Client: How can a small binder satisfy a site that mixes charged groups with greasy surfaces, when burying either means displacing water? My target is a DinB family protein from a Saprospiraceae bacterium.

Target sequence: MNLPLEYFIARFEENFTVFKGIFNDLNPGLYNWKQSDDKWSLLEIICHLVDEEREDFRRRLQFVVNNEAGQPPGINPVQWVIERSYSTQDYESKIKEFINERQASLEFLETIDPATLDNFYEHPSLGKLNGHHFLNNWLAHDYLHIKQATRLKYDLLSARGGVGLAYAGTWK

Starting minibinder, with two helices: HPLSPKIQRDLRQAFEYFREKLEMIQARFEEIGNSKEATAQDLDDAENSLEEALEMLPHAVFSILIQA

Predicted structure:
């Protein structure tokens, strides 16, 4: 049993507001901060969200619901971090890009005939990848990055606030 | 169904990226294990790094493979 399309539209609208709150109104220089070299900064996260919205989840959902010919578009999300120079992009510009891309996504989702979510691409090793697959994983992707960005802001507070945080609790 | 040279390169690059992340994370665990001043917070931070790497890897790999 699948959640209805209207459920996902509502969650993406909610998450749009959450992401705007996470990324907006940050002092210069804090958007490049990260806990350690193995992590992403807020700038890198927003760059990733823009590219994934435009070229992965929305594009691949379009591919499937429209029954497009050929192969799904190729992407390499980890290579984009280097190839697209995420760490040096303009933060305000990326926020504007994300706003535009999520608005385009919401407009696209409103046009979908729910029956087309059963359309699929047969992948030799991944099996049938239908509209429900991309839609559900797109929402999961939102939550994973909200979690990541929220932890980053908590760790920034821990690193720069000058006061221990144990009174509020910990992630564990 | 054979993997194209482009897909093979992309997979190698993705695994190399995560191997480097895991090496950095391993070094942090070793530093914690060797330090008498390491805290529970230090351990939690390293565990979170590992958690995030493990969350990211499948998406990166499957995103590449979808085009196969």
């Amino acid at each position: 049993m699948n959640l209805p399309l209207e459920y996902f539209i509502a969650r993406f609208e909610e998450n749009f507001t959450v992401f705007k709150g996470i990324f907006n109104d940050l002092n210069p220089g804090l958007y490049n901060w990260k806990q350690s070299d193995d992590k992403w900064s807020l700038l890198e996260i927003i760059c990733h969200l823009v590219d994934e919205e435009r070229e992965d989840f929305r594009r691949r959902l379009q591919f499937v619901v429209n029954n497009e010919a050929g192969q799904p578009p190729g992407i390499n999300p980890v290579q984009w971090v280097i190839e697209r120079s995420y760490s040096t992009q303009d933060y305000e510009s990326k926020i504007k890009e994300f706003i535009n891309e999520r608005q385009a996504s919401l407009e696209f989702l409103e046009t979908i005939d729910p029956a087309t979510l059963d359309n699929f691409y047969e992948h030799p090793s991944l099996g049938k990848l239908n509209g429900h697959h991309f839609l559900n994983n797109w929402l999961a992707h939102d939550y994973l990055h909200i979690k990541q960005a929220t932890r980053l802001k908590y760790d920034l507070l821990s690193a720069r606030g000058g006061v221990g945080l144990a009174y509020a609790g910990t992630w564990k | 169904h054979p993997l194209s040279p482009k897909i093979q390169r992309d997979l190698r690059q993705a695994f190399e990226y995560f191997r480097e992340k895991l090496e950095m994370i391993q070094a942090r665990f070793e530093e914690i294990g060797n330090s008498k001043e390491a805290t529970a917070q230090d351990l939690d931070d390293a565990e979170n790094s590992l958690e995030e790497a493990l969350e990211m890897l499948p998406h990166a790999v499957f995103s590449i493979l979808i085009q196969a």

Consultant: It has to match shape and chemistry locally. All structures and affinity changes here are computed predictions, not measurements.

Client: The first trial is S63H+Q67T, in helix 2. S63 touches target I75 and P77, its backbone hydrogen-bonding to R60; Q67 touches target G74.

Consultant: Predicted affinity decreases sharply, and no reliable pose emerges. Histidine may crowd position 63, though either substitution could be responsible.

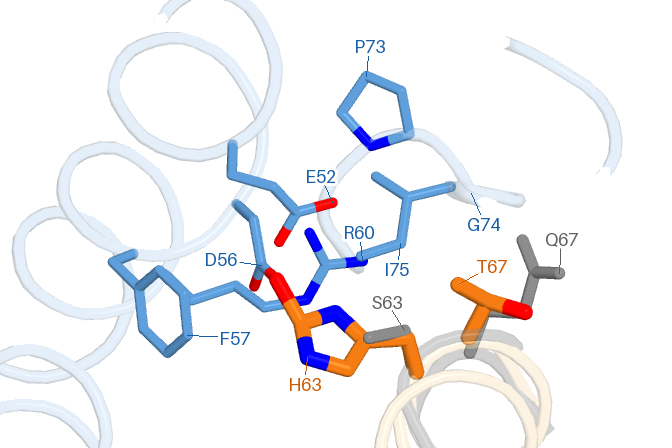
S63H+Q67T near target R60, G74 and I75, with old side chains gray, new ones orange and target residues blue. In every panel, a dashed line is a polar contact in that particular model; only those that persist from model to model count as bonds in the text.

Client: What about E51D+F62W? In helix 2, E51 grazes target K147 and F62 rests on target L126.

Consultant: Predicted affinity is essentially unchanged, so the starting design stays. D51 has no lasting contact, and W62 still meets only L126, suggesting the larger ring adds little.

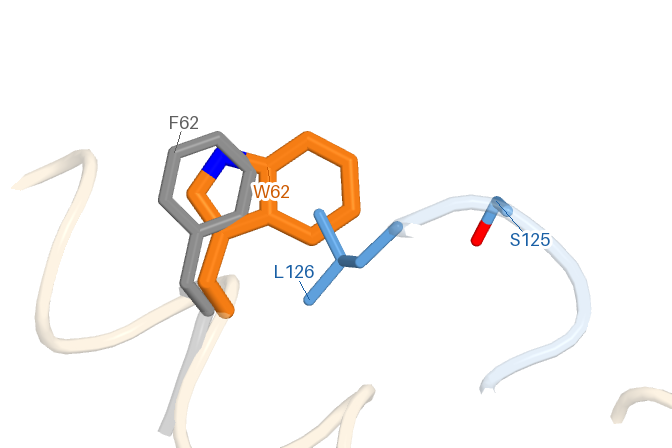
F62W beside target S125 and L126.

Client: And S49R+I66M? In helix 2, S49 hydrogen-bonds to target D38, while I66 nestles against target R60, L129 and F134.

Consultant: Predicted affinity decreases. The binder's placement is uncertain, but both longer side chains may fit poorly.

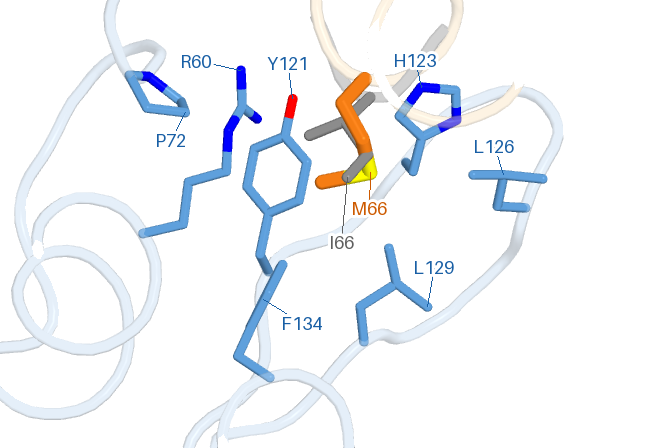
I66M among target R60, L129 and F134.

Client: What does A40E+S63A do? A40, in helix 2, has no steady partner; S63 sits against target R60, I75 and P77.

Consultant: It increases predicted affinity and becomes the current lead. E40 makes no stable contact, A63 keeps serine's contacts, and binder L65 gains packing on target L126. Removing a hydroxyl beside nonpolar residues plausibly helps, but neither substitution is tested alone.

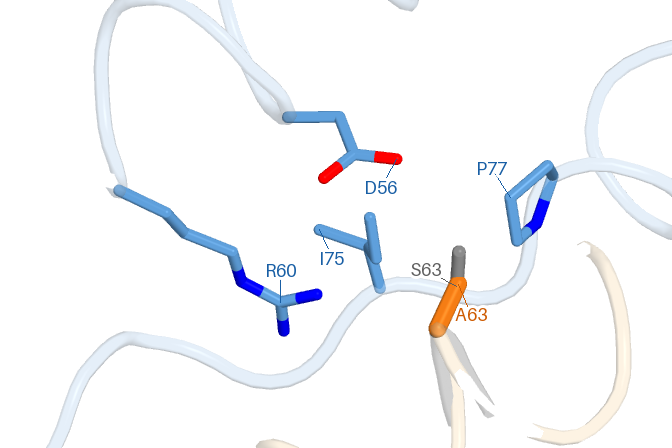
S63A beside target R60, I75 and P77.

Client: Next is E52T+M56F, midway along helix 2. Binder E52 forms a salt bridge with target K39, and M56 leans on target W40.

Consultant: There is a large decrease in predicted affinity, with no dependable pose. Losing the charge pair or adding a ring could explain it; this trial cannot separate them.

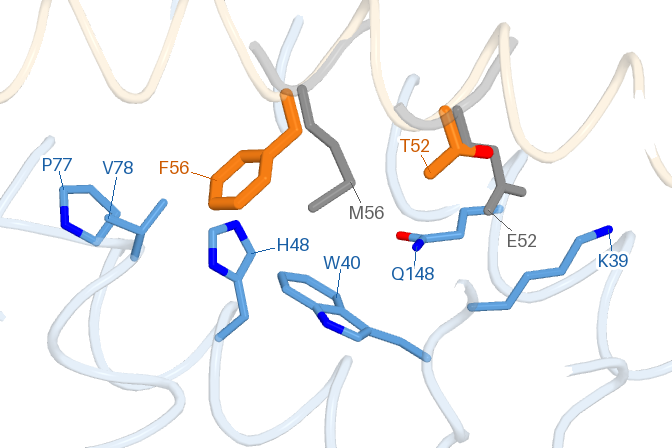
E52T+M56F near target K39, W40 and Q148.

Client: How about F18Y+Q26K in helix 1? F18 touches target V78, and Q26 has no regular contact.

Consultant: Predicted affinity holds about level, and neither is kept. Y18 only brushes V78, while binder A14 and A68 gain contacts with target V78 and H123, respectively, perhaps compensating.

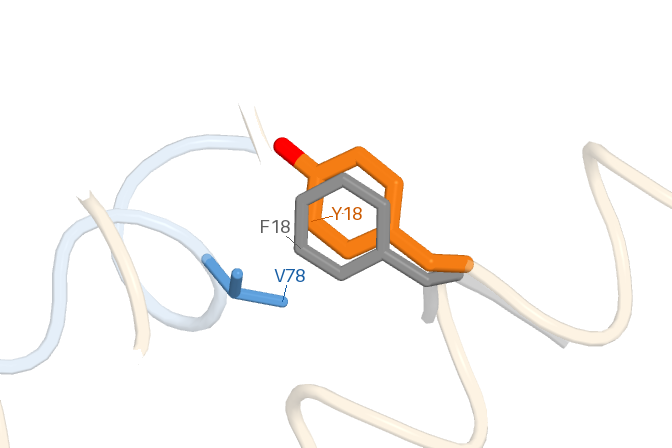
F18Y beside target V78.

Client: And K21N+M56E? K21, in helix 1, hydrogen-bonds to the backbone of target D38; M56 contacts target W40.

Consultant: Predicted affinity decreases steeply, and the binder cannot be placed confidently. Burying a carboxylate against tryptophan is probably costly, although K21N may contribute.

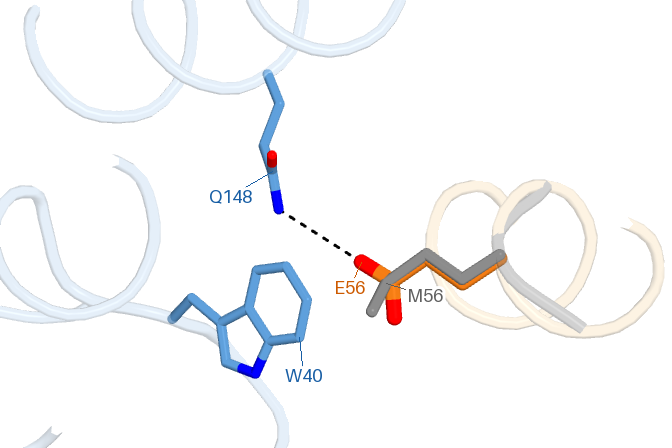
M56E near target W40 and Q148.

Client: What of A63L+I66V? A63 lies against target I75 and P77, and I66 against target R60, L129 and F134.

Consultant: The pair greatly decreases predicted affinity, leaving no trustworthy pose. Leucine may overfill one space while valine underfills the other.

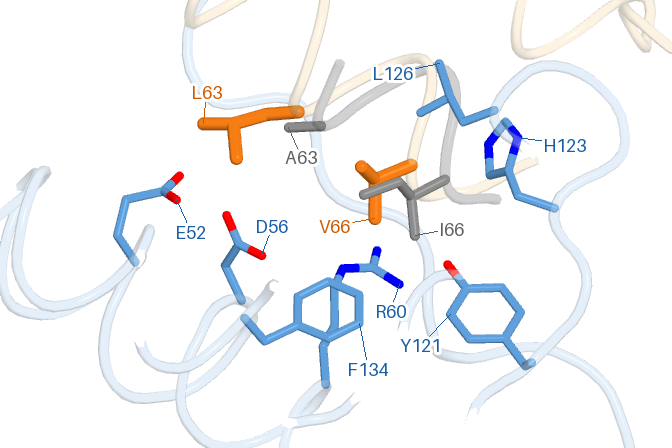
A63L+I66V near target D56, R60 and F134.

Client: Then M56F+P58A? M56 touches target W40, while P58, also in helix 2, lacks a steady contact.

Consultant: Predicted affinity increases, and both join the current lead. F56 reaches target W40, H48, P77, V78 and V81; A58 has no stable partner. Binder Y17 and E47 lose their bonds to target W40 and K172, and binder K21 shifts its hydrogen bond to target D37. The ring probably fills a hydrophobic hollow, and removing proline may steady the helix. The earlier decrease with F56 may therefore reflect E52T or the retained proline.

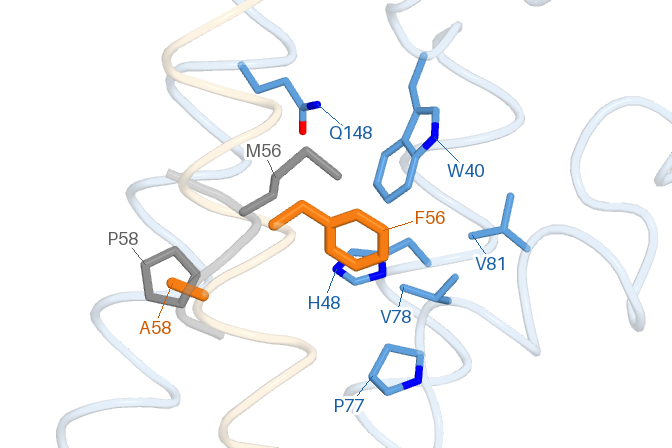
M56F+P58A with target W40, H48, P77, V78 and V81.

Client: What happens with D44K+E52Q? Binder D44 and E52, in helix 2, form salt bridges with target R151 and K39, respectively.

Consultant: Predicted affinity decreases markedly. Both bridges vanish: K44 only skims R151 and its surroundings, and Q52 hydrogen-bonds to target Q148. This basic patch appears to want acidic partners.

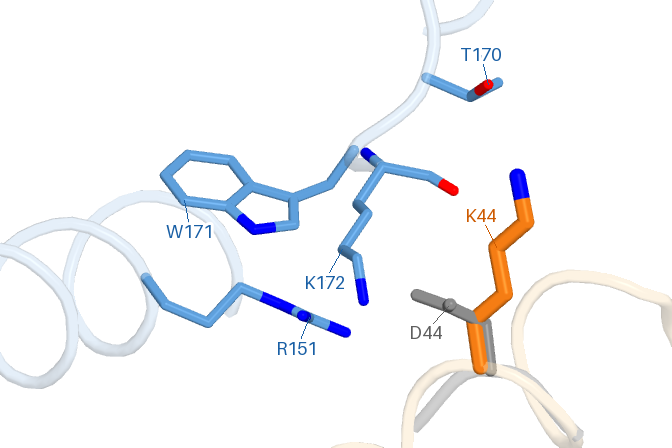
D44K near target R151, W171 and K172.

Client: And A46V+Q67E? A46, in helix 2, has no persistent contact; Q67 rests on target G74.

Consultant: Predicted affinity increases, so the current lead takes both. V46 still lacks a partner, while E67 keeps G74 and adds a backbone hydrogen bond to target Q71. Binder Y17 and A68 gain hydrogen bonds to target W40 and H123. The binder's end may sit better, but no salt bridge explains the gain, and the credit cannot be divided.

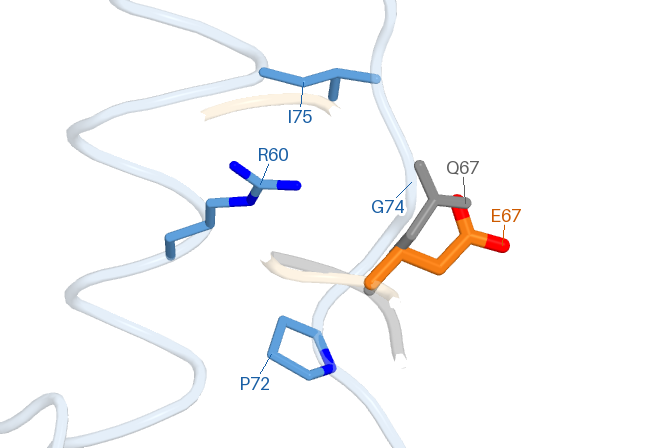
Q67E near target R60, P72 and G74.

Client: How does N48D+L54G fare? In helix 2, N48 hydrogen-bonds to target K39 and touches R151; L54 has no consistent target contact.

Consultant: Predicted affinity decreases, even though D48 forms salt bridges with both target residues. Binder S49 loses its packing on K39. Glycine may weaken the helix enough to outweigh the new charge pairs.

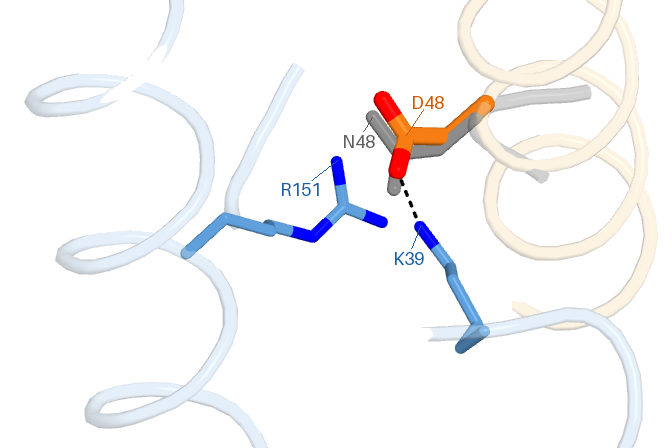
N48D beside target K39 and R151.

Client: What about K21Q+E67D? K21 now touches target D38, and E67 contacts target Q71 and G74.

Consultant: The result is a decrease in predicted affinity. Q21 still touches D38, and D67 gains a salt bridge with target R60 and hydrogen bonds to the G74 and I75 backbone. However, the Q71 bond goes, as do the hydrogen bonds from binder Y17 and A68. The shorter acid may win its contacts by displacing others, or losing lysine may hurt.

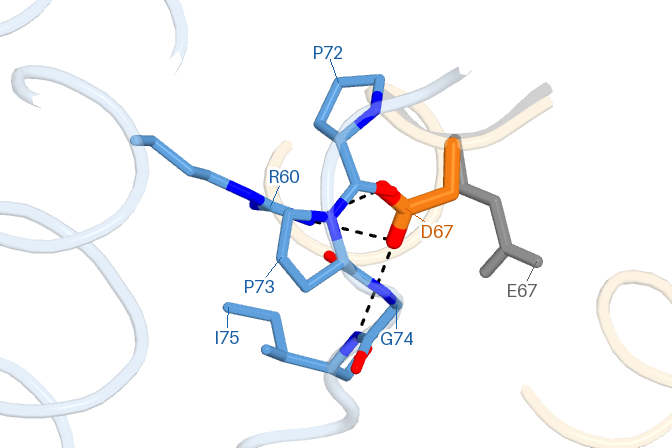
E67D beside target R60, G74 and I75.

Client: And N48W+S49E? N48 and S49 hydrogen-bond to target K39 and D38, respectively.

Consultant: Predicted affinity decreases heavily, with the pose unresolved. Tryptophan may be too bulky here, and glutamate may repel D38.

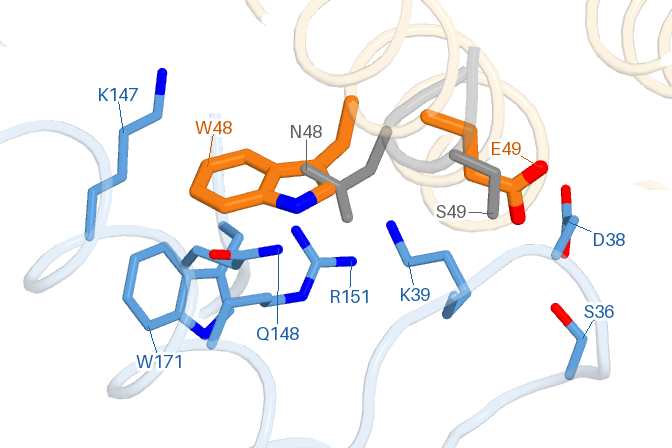
N48W+S49E near target D38, K39 and R151.

Client: What follows from D45S+A63Q? D45, in helix 2, pairs with target R151 but lies near acidic D155; A63 contacts target R60, I75 and P77.

Consultant: A large decrease in predicted affinity. S45 scarcely reaches R151. Q63 keeps its packing and hydrogen-bonds to R60, but binder H59 loses target D56 and F57, despite some new packing elsewhere. Both the missing bridge and crowding at 63 are plausible causes.

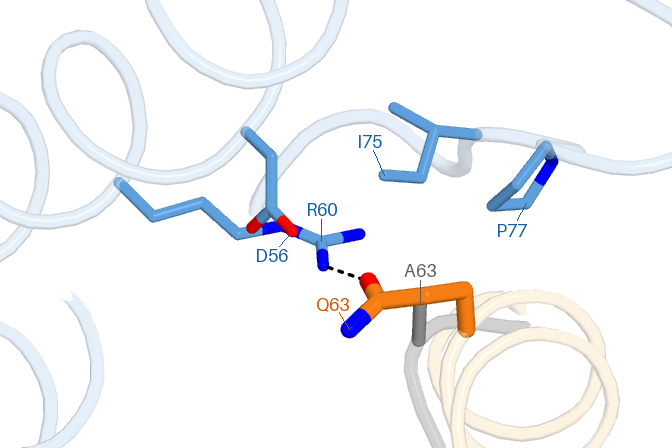
A63Q among target D56, R60, I75 and P77.

Client: And D44W+E52K? Binder D44 pairs with target R151 and touches K172; binder E52 pairs with target K39 and touches Q148.

Consultant: Predicted affinity decreases strongly, and no credible pose remains. Removing both acids and placing lysine near K39 probably spoils the charge match.

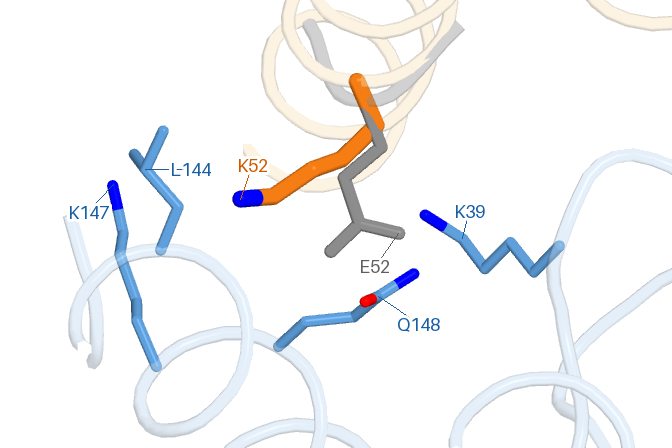
E52K near target K39, K147 and Q148.

Client: Which design is best overall?

Consultant: The one carrying A40E+A46V+M56F+P58A+S63A+Q67E, with a confidently modelled interface and predicted affinity far above the start.

Its sequence: HPLSPKIQRDLRQAFEYFREKLEMIQARFEEIGNSKEATEQDLDDVENSLEEALEFLAHAVFAILIEA

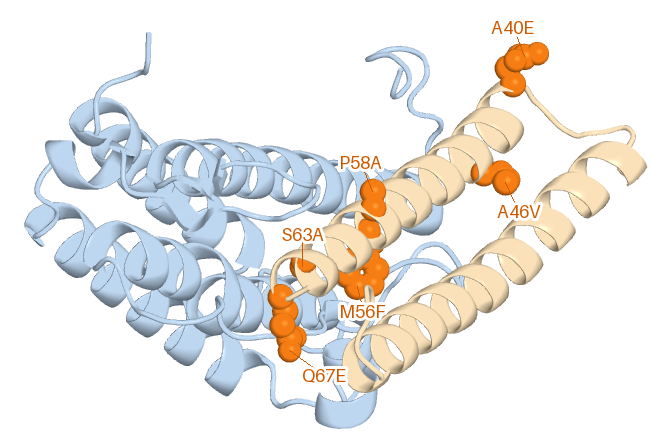
The final complex, with the target pale blue, the binder pale orange and substituted side chains as orange spheres.

Client: What does this target want from a binder?

Consultant: The predictions favor a fitted nonpolar core on helix 2: phenylalanine at 56 against target W40 and its neighbors, alanine at 63 against target I75 and P77, and isoleucine at 66 against target L129 and F134. They favor acids at binder 44, 45 and 52 facing target R151 and K39, compact polar residues at 48 and 49, and glutamate at 67. Binder H59 bonds to target E52 and D56, and binder R28 to target S36 and D38, though neither is varied.

Because substitutions come in pairs, individual preferences remain inferences. Still, the predictions argue against bulk at 63, charge at 56, removing those acids, and glycine within helix 2. An added salt bridge does not guarantee higher predicted affinity.